The target is a DUF4844 domain-containing protein from Bacteroidota: MQEKLNKIVRLEALKSEPKFISNDFYTGLSCKENEEELIKELNNTIDTFIENTQDKNISEQEYQKLISECLTMFNKYNLDTEDKEYIANFFEKIMDAIELETSGGALNEWLYGFKF

The starting binder is a nanobody, numbered sequentially along its chain: QVQLVESGGGLVQAGGSLRLSCAASGFDDSLYASAWFRRAPGKEREFVAYIRKDGGRTEYTDSVKGRFTISRDHAKNTVSLQMNSLRPEDTAVYYCAKIRLVGGGVETYWGQGTRVTVSA

Folding the sequences together gives this model.
Amino acid sequence: MQEKLNKIVRLEALKSEPKFISNDFYTGLSCKENEEELIKELNNTIDTFIENTQDKNISEQEYQKLISECLTMFNKYNLDTEDKEYIANFFEKIMDAIELETSGGALNEWLYGFKF
Amino acid sequence: QVQLVESGGGLVQAGGSLRLSCAASGFDDSLYASAWFRRAPGKEREFVAYIRKDGGRTEYTDSVKGRFTISRDHAKNTVSLQMNSLRPEDTAVYYCAKIRLVGGGVETYWGQGTRVTVSA
Repeated sequence: MQEKLNKIVRLEALKSEPKFISNDFYTGLSCKENEEELIKELNNTIDTFIENTQDKNISEQEYQKLISECLTMFNKYNLDTEDKEYIANFFEKIMDAIELETSGGALNEWLYGFKF
Repeated sequence: QVQLVESGGGLVQAGGSLRLSCAASGFDDSLYASAWFRRAPGKEREFVAYIRKDGGRTEYTDSVKGRFTISRDHAKNTVSLQMNSLRPEDTAVYYCAKIRLVGGGVETYWGQGTRVTVSA
């Protein structure tokens, strides 16, 4: 119970973070026209994890499947290398929030195309 | 010249240990993630272990979880695979790979492989 509440609080904090902000390691979105849609997609991803974390029996494998499915929602955007790395790092923040140590290969498959 | 050289393979009895090493030269190793793949006789090459370019997050195929550990030594530009509790099904040629995203795709360098044989 407390473990689920801690995960949900961390996920909601991620939802409130500003997204696609430029810094020393990221120059910001390559295509600004997509910014609103991409922010919405990240927030929908976070909501998916919140909803499924409320399920008492969600397993590691089920979280990994959610990662894989949610990543596919970004395939339709014309993302450059930095944008893909930003999104992958954001999914790693989600993994940290739910205490998931590995994506089961979902991130690497999405980024690099090699199969697990 | 870009080179990845694997070493440390050999013959070992089941339950034993080996440590594989991959020495990288000819490129900026800090820009690449590192992985180990293996090819068993008559099978396709399969993923074994991965470590991020910054050395933080690792990933493993299920069959080696808890037995194999990937690690990286930035000072020596080497990546290692510690293989414990070896089983006959771990018998394969093990390949080191270096991977990064580049504009328009994925850049991958492969080593020539080192043979691991695990006898019953």

All structures here are predicted, and the effect of each swap is inferred from computation rather than measured.

Q: The starting design is the first incumbent, the one to beat. Its Arg100, in CDR3, only grazes target Tyr112. What does swapping Arg100 to Leu do?

A: It is predicted to weaken binding, and no reliable bound arrangement emerges. So little direct contact does not explain the loss, though the arginine may help shape the loop.

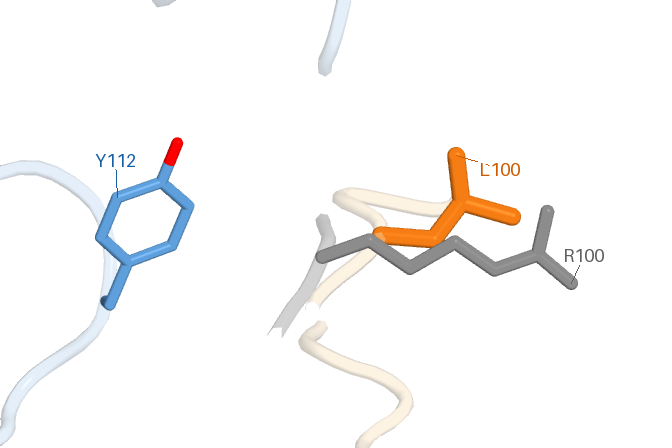
Arg100 to Leu beside target Tyr112, with the old side chain in gray, the new one in orange and the target in blue. These views use one predicted model apiece and draw its polar contacts as dashes; some don't hold up in repeat predictions, and the text doesn't count them.

Q: Binder Ala33, in CDR1, also just reaches target Tyr112. How does Ala33 to Ile fare?

A: Predicted binding is greatly reduced, and the binder cannot be placed with confidence. A branched side chain probably needs more room than the alanine methyl occupies.

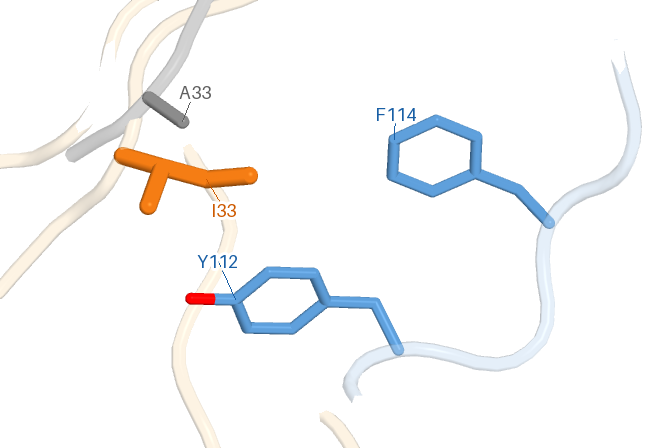
Ala33 to Ile, with target Tyr112 and Phe114.

Q: Ile99 in the binder's CDR3 rests against target Tyr112 and Phe114. What follows from Ile99 to Asn?

A: Predicted binding is reduced, and the structure of the complex becomes uncertain. A polar amide is likely a poorer partner than a hydrocarbon for these aromatic rings, since burying it costs hydrogen bonds to water.

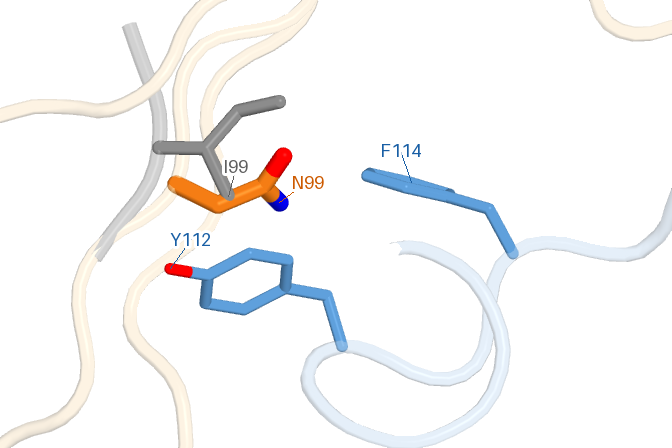
Ile99 to Asn, next to target Tyr112 and Phe114.

Q: Binder Val102, in CDR3, hydrogen bonds through its backbone to target Thr81. What happens with Val102 to Pro?

A: The swap is predicted to weaken binding and yields no dependable model of the interface. Proline has no backbone NH and restricts how the chain can turn, and either property could disturb the bond to the threonine.

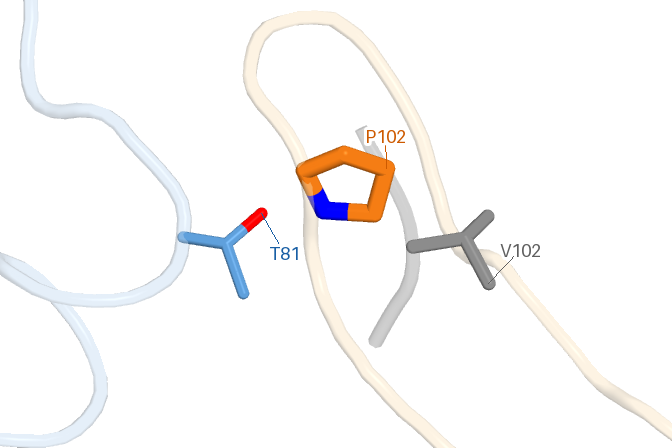
Val102 to Pro, with target Thr81.

Q: Its CDR3 neighbor Leu101 lies against target Thr81, Leu111 and Tyr112. What happens with Leu101 to Pro?

A: Predicted binding is greatly improved, and this variant becomes the incumbent. Pro101 keeps the leucine's partners, also meets target Lys84 and Glu85, and makes a backbone hydrogen bond to target Thr81. The backbone of binder Val102 now bonds to target Lys84, and binder Ala33 settles against target Tyr112.

CDR2 gives up some contacts: Arg52 and Arg57 stop packing against target Glu92 and Met95, respectively, and Glu59 loses its bond to the backbone of target Ser103. The proline ring probably holds CDR3 in a shape that fits the target helix well enough to outweigh these losses.

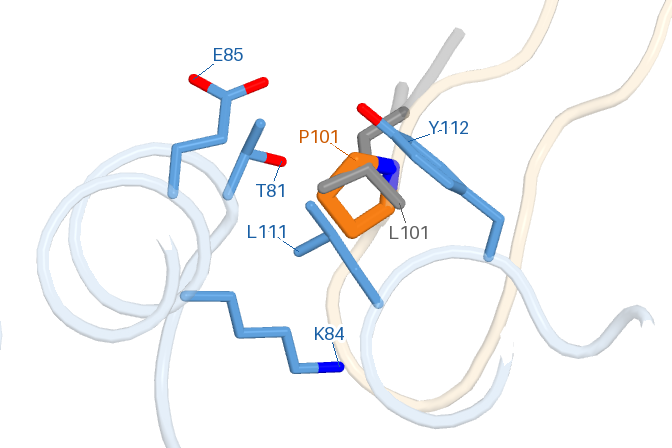
Leu101 to Pro among target Thr81, Lys84, Glu85, Leu111 and Tyr112.

Q: With Pro101 carried forward, binder Ile99 still contacts target Tyr112 and Phe114. What is the effect of Ile99 to Phe?

A: It is predicted to weaken binding. The phenylalanine keeps both partners and reaches target Phe116, as does binder Tyr50. However, binder Phe47 loses target Phe114, and binder Glu59 no longer lies against target Thr102 and Phe116. The larger ring seems to gain its contact at its neighbors' expense.

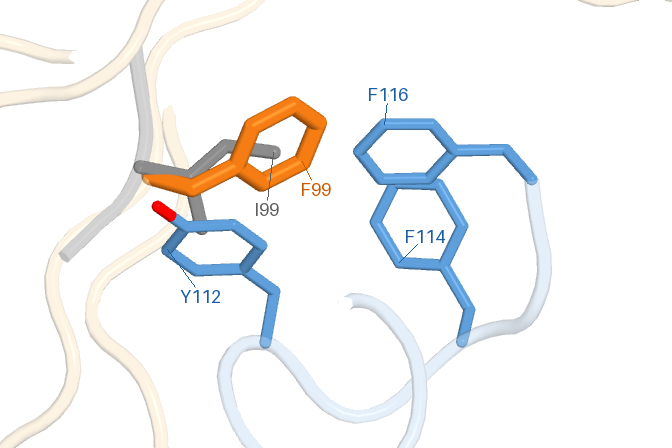
Ile99 to Phe, with target Tyr112, Phe114 and Phe116.

Q: Tyr50, in the binder's CDR2, both leans on target Tyr112 and hydrogen bonds to it. How does Tyr50 to Phe compare?

A: Predicted binding is sharply reduced. The ring touches target Asn108, Tyr112 and Phe116, but the hydrogen bond is gone. Binder Arg52 gains a bond to target Asn89, while binder Glu59 and Pro101 lose packing with target Thr102 and Lys84, respectively. Since the swap removes only a hydroxyl, that group's bond probably helps align the wider interface.

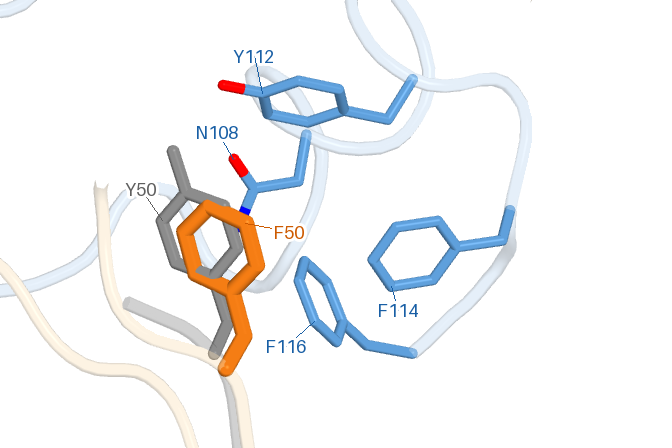
Tyr50 to Phe, near target Asn108, Tyr112, Phe114 and Phe116.

Q: Binder Glu59, in CDR2, hydrogen bonds to target Thr102 and sits against both it and target Phe116. What does Glu59 to Tyr do?

A: This is predicted to weaken binding considerably. The tyrosine bonds to target Glu92 instead. Binder Tyr50 picks up target Phe116 and binder Arg52 bonds to target Asn89, but binder Ala33 loses target Tyr112, and binder Phe47 and Ile99 both lose target Phe114. The bulky, neutral ring may shift the binder away from its fit on the aromatic patch.

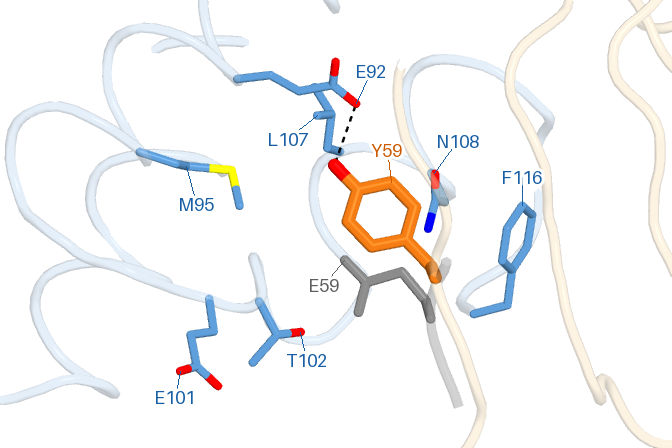
Glu59 to Tyr, with nearby target residues including Glu92, Thr102 and Phe116.

Q: Binder Pro101 touches target Thr81, Lys84, Glu85, Leu111 and Tyr112, with a backbone bond to the threonine. What comes of Pro101 to Glu?

A: Predicted binding is much reduced, with no trustworthy placement of the binder. Glutamate removes the ring's constraint on the loop and would bring a negative charge close to target Glu85. Either could contribute.

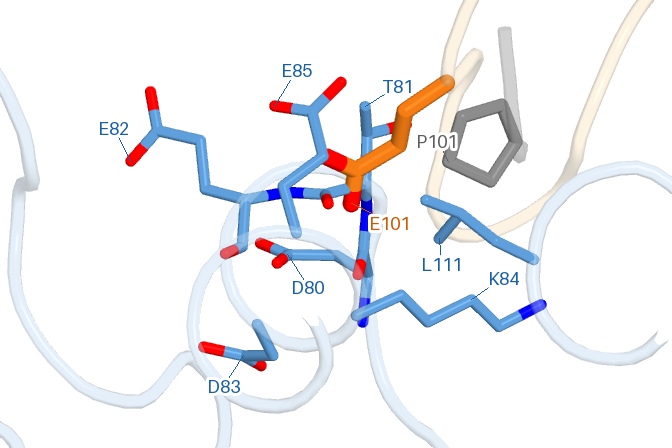
Pro101 to Glu, overlaid on the incumbent's pose, with target residues including Asp80, Thr81, Lys84, Glu85 and Leu111.

Q: Back at binder Glu59, with its bond to target Thr102 and contact with target Phe116, how does Glu59 to His fare?

A: The swap is predicted to weaken binding greatly. Histidine retains only the contact with target Phe116, which binder Tyr50 now also reaches. Both replacements tried here lose the negative charge and the bond to target Thr102, suggesting that the carboxylate suits this loop as a hydrogen bond acceptor.

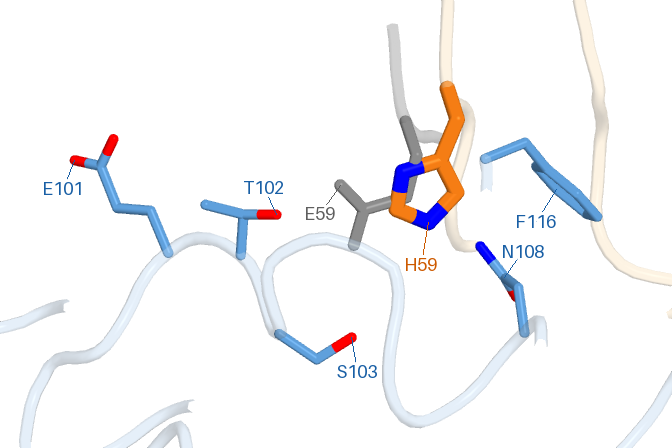
Glu59 to His, with target Glu101, Thr102, Ser103, Asn108 and Phe116.

Q: What about Pro101 to His, where the binder's proline nestles among target Thr81, Lys84, Glu85, Leu111 and Tyr112?

A: Predicted binding is greatly reduced, and the model offers no clear bound structure. Leucine, glutamate and histidine differ widely in chemistry, yet all trail proline by far. That points to its compact shape and restricted backbone as the likely advantage.

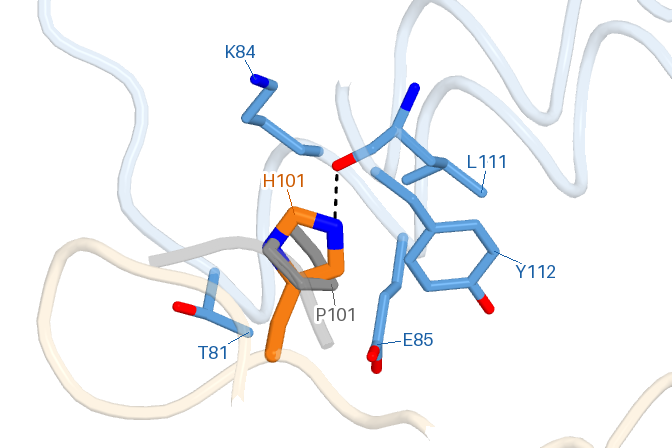
Pro101 to His among target Thr81, Lys84, Glu85, Leu111 and Tyr112.

Q: Arg57, in the binder's CDR2, lies along target Glu92, forms salt bridges with it and target Asp96, and bonds to the backbone of target Glu101. What follows from Arg57 to Tyr?

A: It is predicted to weaken binding severely, leaving the binder's position in doubt. A neutral tyrosine cannot form salt bridges, so the loss of positive charge opposite this acidic patch is the likely cause.

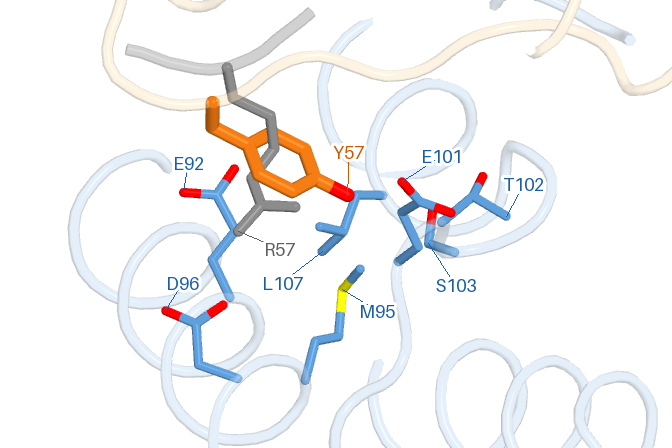
Arg57 to Tyr, with target residues including Glu92, Met95, Asp96 and Glu101.

Q: In the incumbent, binder Ala33 sits against target Tyr112. What does Ala33 to Leu do?

A: Predicted binding is sharply reduced, and no convincing complex forms in the model. Together with the earlier isoleucine, this suggests a space too tight for a large hydrophobic side chain, wherever it branches.

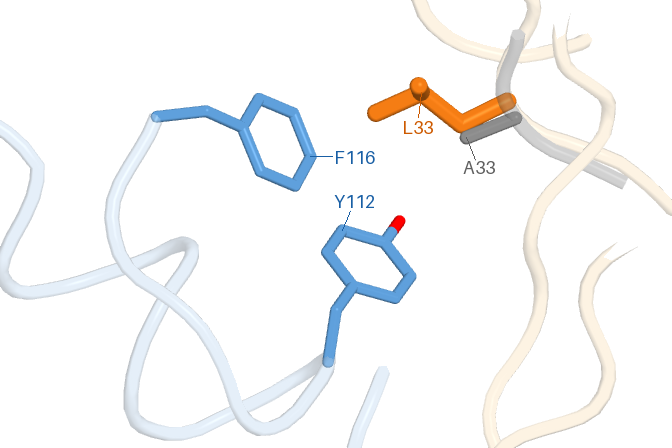
Ala33 to Leu, beside target Tyr112 and Phe116.

Q: Binder Val102 now engages target Lys84 through a backbone hydrogen bond. What is the effect of Val102 to Gln?

A: Glutamine is predicted to weaken binding. The backbone bond survives, and binder Arg52 regains its packing against target Glu92, so the contacts do not explain the decline. Valine's branching may help steady the loop.

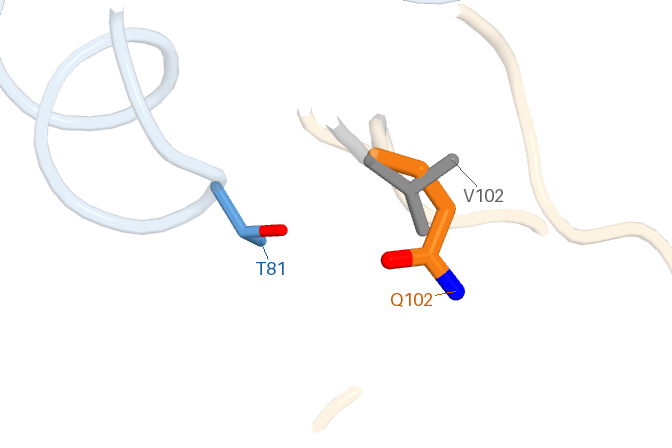
Val102 to Gln, with target Thr81.

Q: Binder Arg52, in CDR2, forms a salt bridge with target Glu92. How does Arg52 to Lys compare?

A: The swap is predicted to strengthen binding, so the new incumbent carries Lys52 along with Pro101. Lysine keeps the salt bridge, lies against target Glu92 and adds a hydrogen bond to target Asn89. Binder Pro101 loses its packing with target Thr81. The shorter side chain and smaller charged tip probably fit better between the asparagine and glutamate, which are about a helical turn apart.

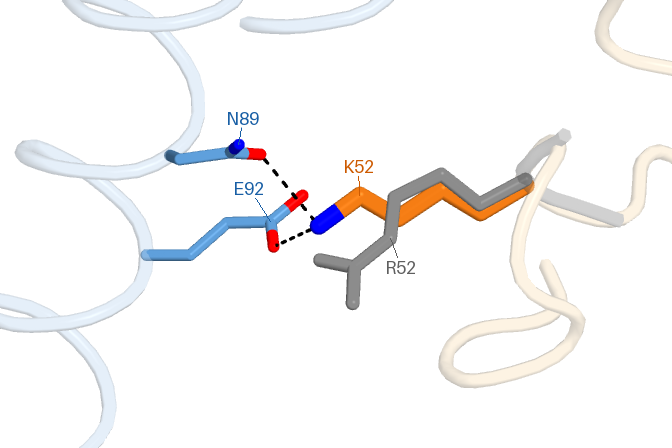
Arg52 to Lys, with target Asn89 and Glu92.

Q: Leu31, in the binder's CDR1, only brushes target Glu85. What happens with Leu31 to Ile?

A: Predicted binding is greatly reduced. Isoleucine makes no consistent contact with the target, and binder Pro101 loses target Lys84. The contacts hardly explain so large an effect, though branching next to the backbone might reshape CDR1 and nudge CDR3.

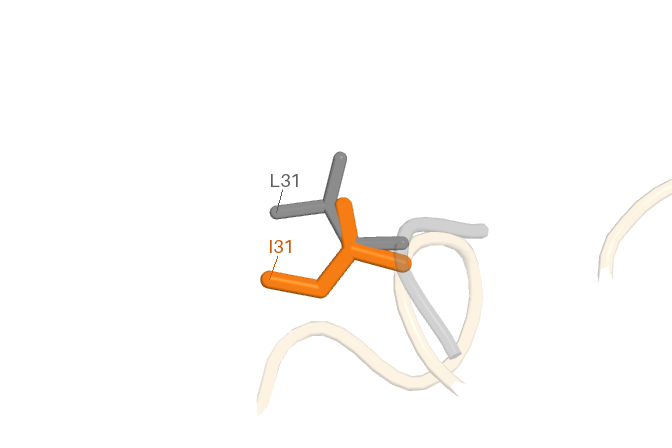
Leu31 to Ile, with no target residue near enough to draw.

Q: Binder Tyr50 now rests on target Asn108 and Tyr112 and hydrogen bonds to the latter. What comes of Tyr50 to Thr?

A: This is predicted to weaken binding substantially. Threonine only skims target Asn108 and Phe114. Binder Glu59 gains a bond to target Ser103, and binder Pro101 trades packing against target Glu85 for Thr81. Threonine has a hydroxyl but is apparently too short to carry it to target Tyr112 or fill the ring's space.

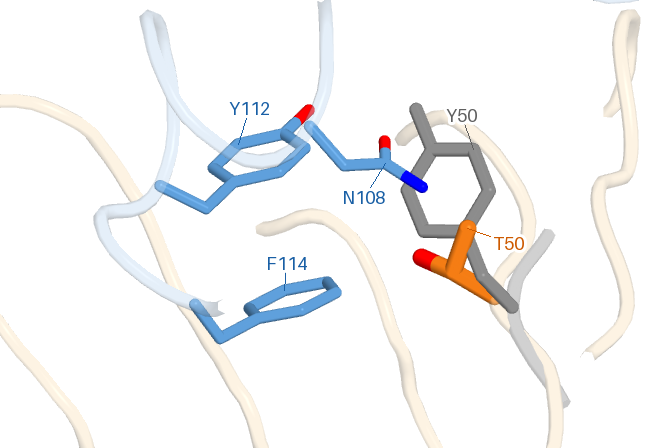
Tyr50 to Thr, with target Asn108, Tyr112 and Phe114.

Q: At the same binder position, facing target Asn108 and Tyr112, how does Tyr50 to Lys fare?

A: Predicted binding is much reduced, and the bound arrangement is unresolved. Lysine has length and can donate hydrogen bonds, but it is flexible and charged. With the phenylalanine and threonine results, this suggests that the site needs ring and hydroxyl together.

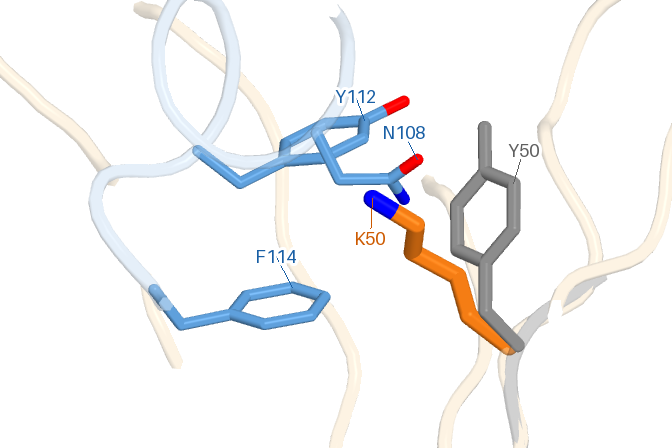
Tyr50 to Lys, overlaid on the incumbent's pose, with target Asn108, Tyr112 and Phe114.

Q: Binder Leu31 still makes only glancing contact with target Glu85. What does Leu31 to Tyr do?

A: Predicted binding is essentially unchanged, and the incumbent stays. Tyrosine finds no lasting partner on the target, while binder Pro101 regains packing with target Thr81. The position evidently tolerates bulk, which fits the idea that isoleucine's drawback is its branching.

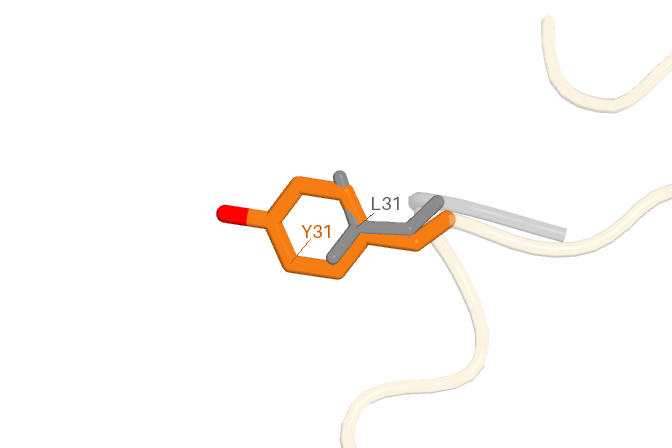
Leu31 to Tyr, with no target residue within drawing distance.

The best design overall combines Leu101 to Pro with Arg52 to Lys, and its predicted binding is greatly improved over the start, with a confidently modelled interface: QVQLVESGGGLVQAGGSLRLSCAASGFDDSLYASAWFRRAPGKEREFVAYIKKDGGRTEYTDSVKGRFTISRDHAKNTVSLQMNSLRPEDTAVYYCAKIRPVGGGVETYWGQGTRVTVSA

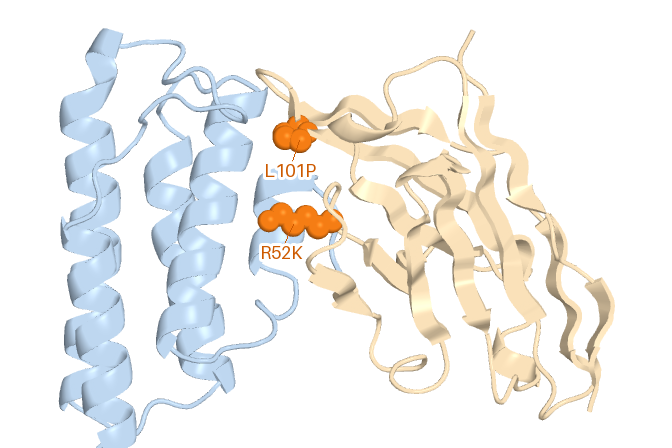
The final complex, with the target in pale blue, the binder in pale orange and the swapped side chains, Lys52 and Pro101, as orange spheres.

The predictions favor a binder that covers the target's aromatic Tyr112, Phe114 and Phe116 without crowding them. That means a small alanine at binder position 33, a tyrosine with its hydroxyl at 50 and an aliphatic isoleucine at 99. Binder Val106 and the framework residues Phe37 and Phe47 also line this patch, though no trial tests them. Against target Thr81, Lys84 and Glu85, proline at binder position 101 gives the largest predicted gain, with Val102 beside it supplying a backbone hydrogen bond.

The target's acidic helix favors positive partners: binder Lys52 at target Asn89 and Glu92, binder Arg57 at target Glu92 and Asp96, and the untested binder Lys53 at target Glu85. Opposite target Thr102, glutamate is preferred at binder position 59.

On the binder, the predictions argue against bulk at 33, ring side chains at 57 and 59, asparagine or phenylalanine at 99, proline or glutamine at 102, and giving up Tyr50 or Pro101. They also disfavor isoleucine at 31 and leucine at 100, even though those positions scarcely meet the target.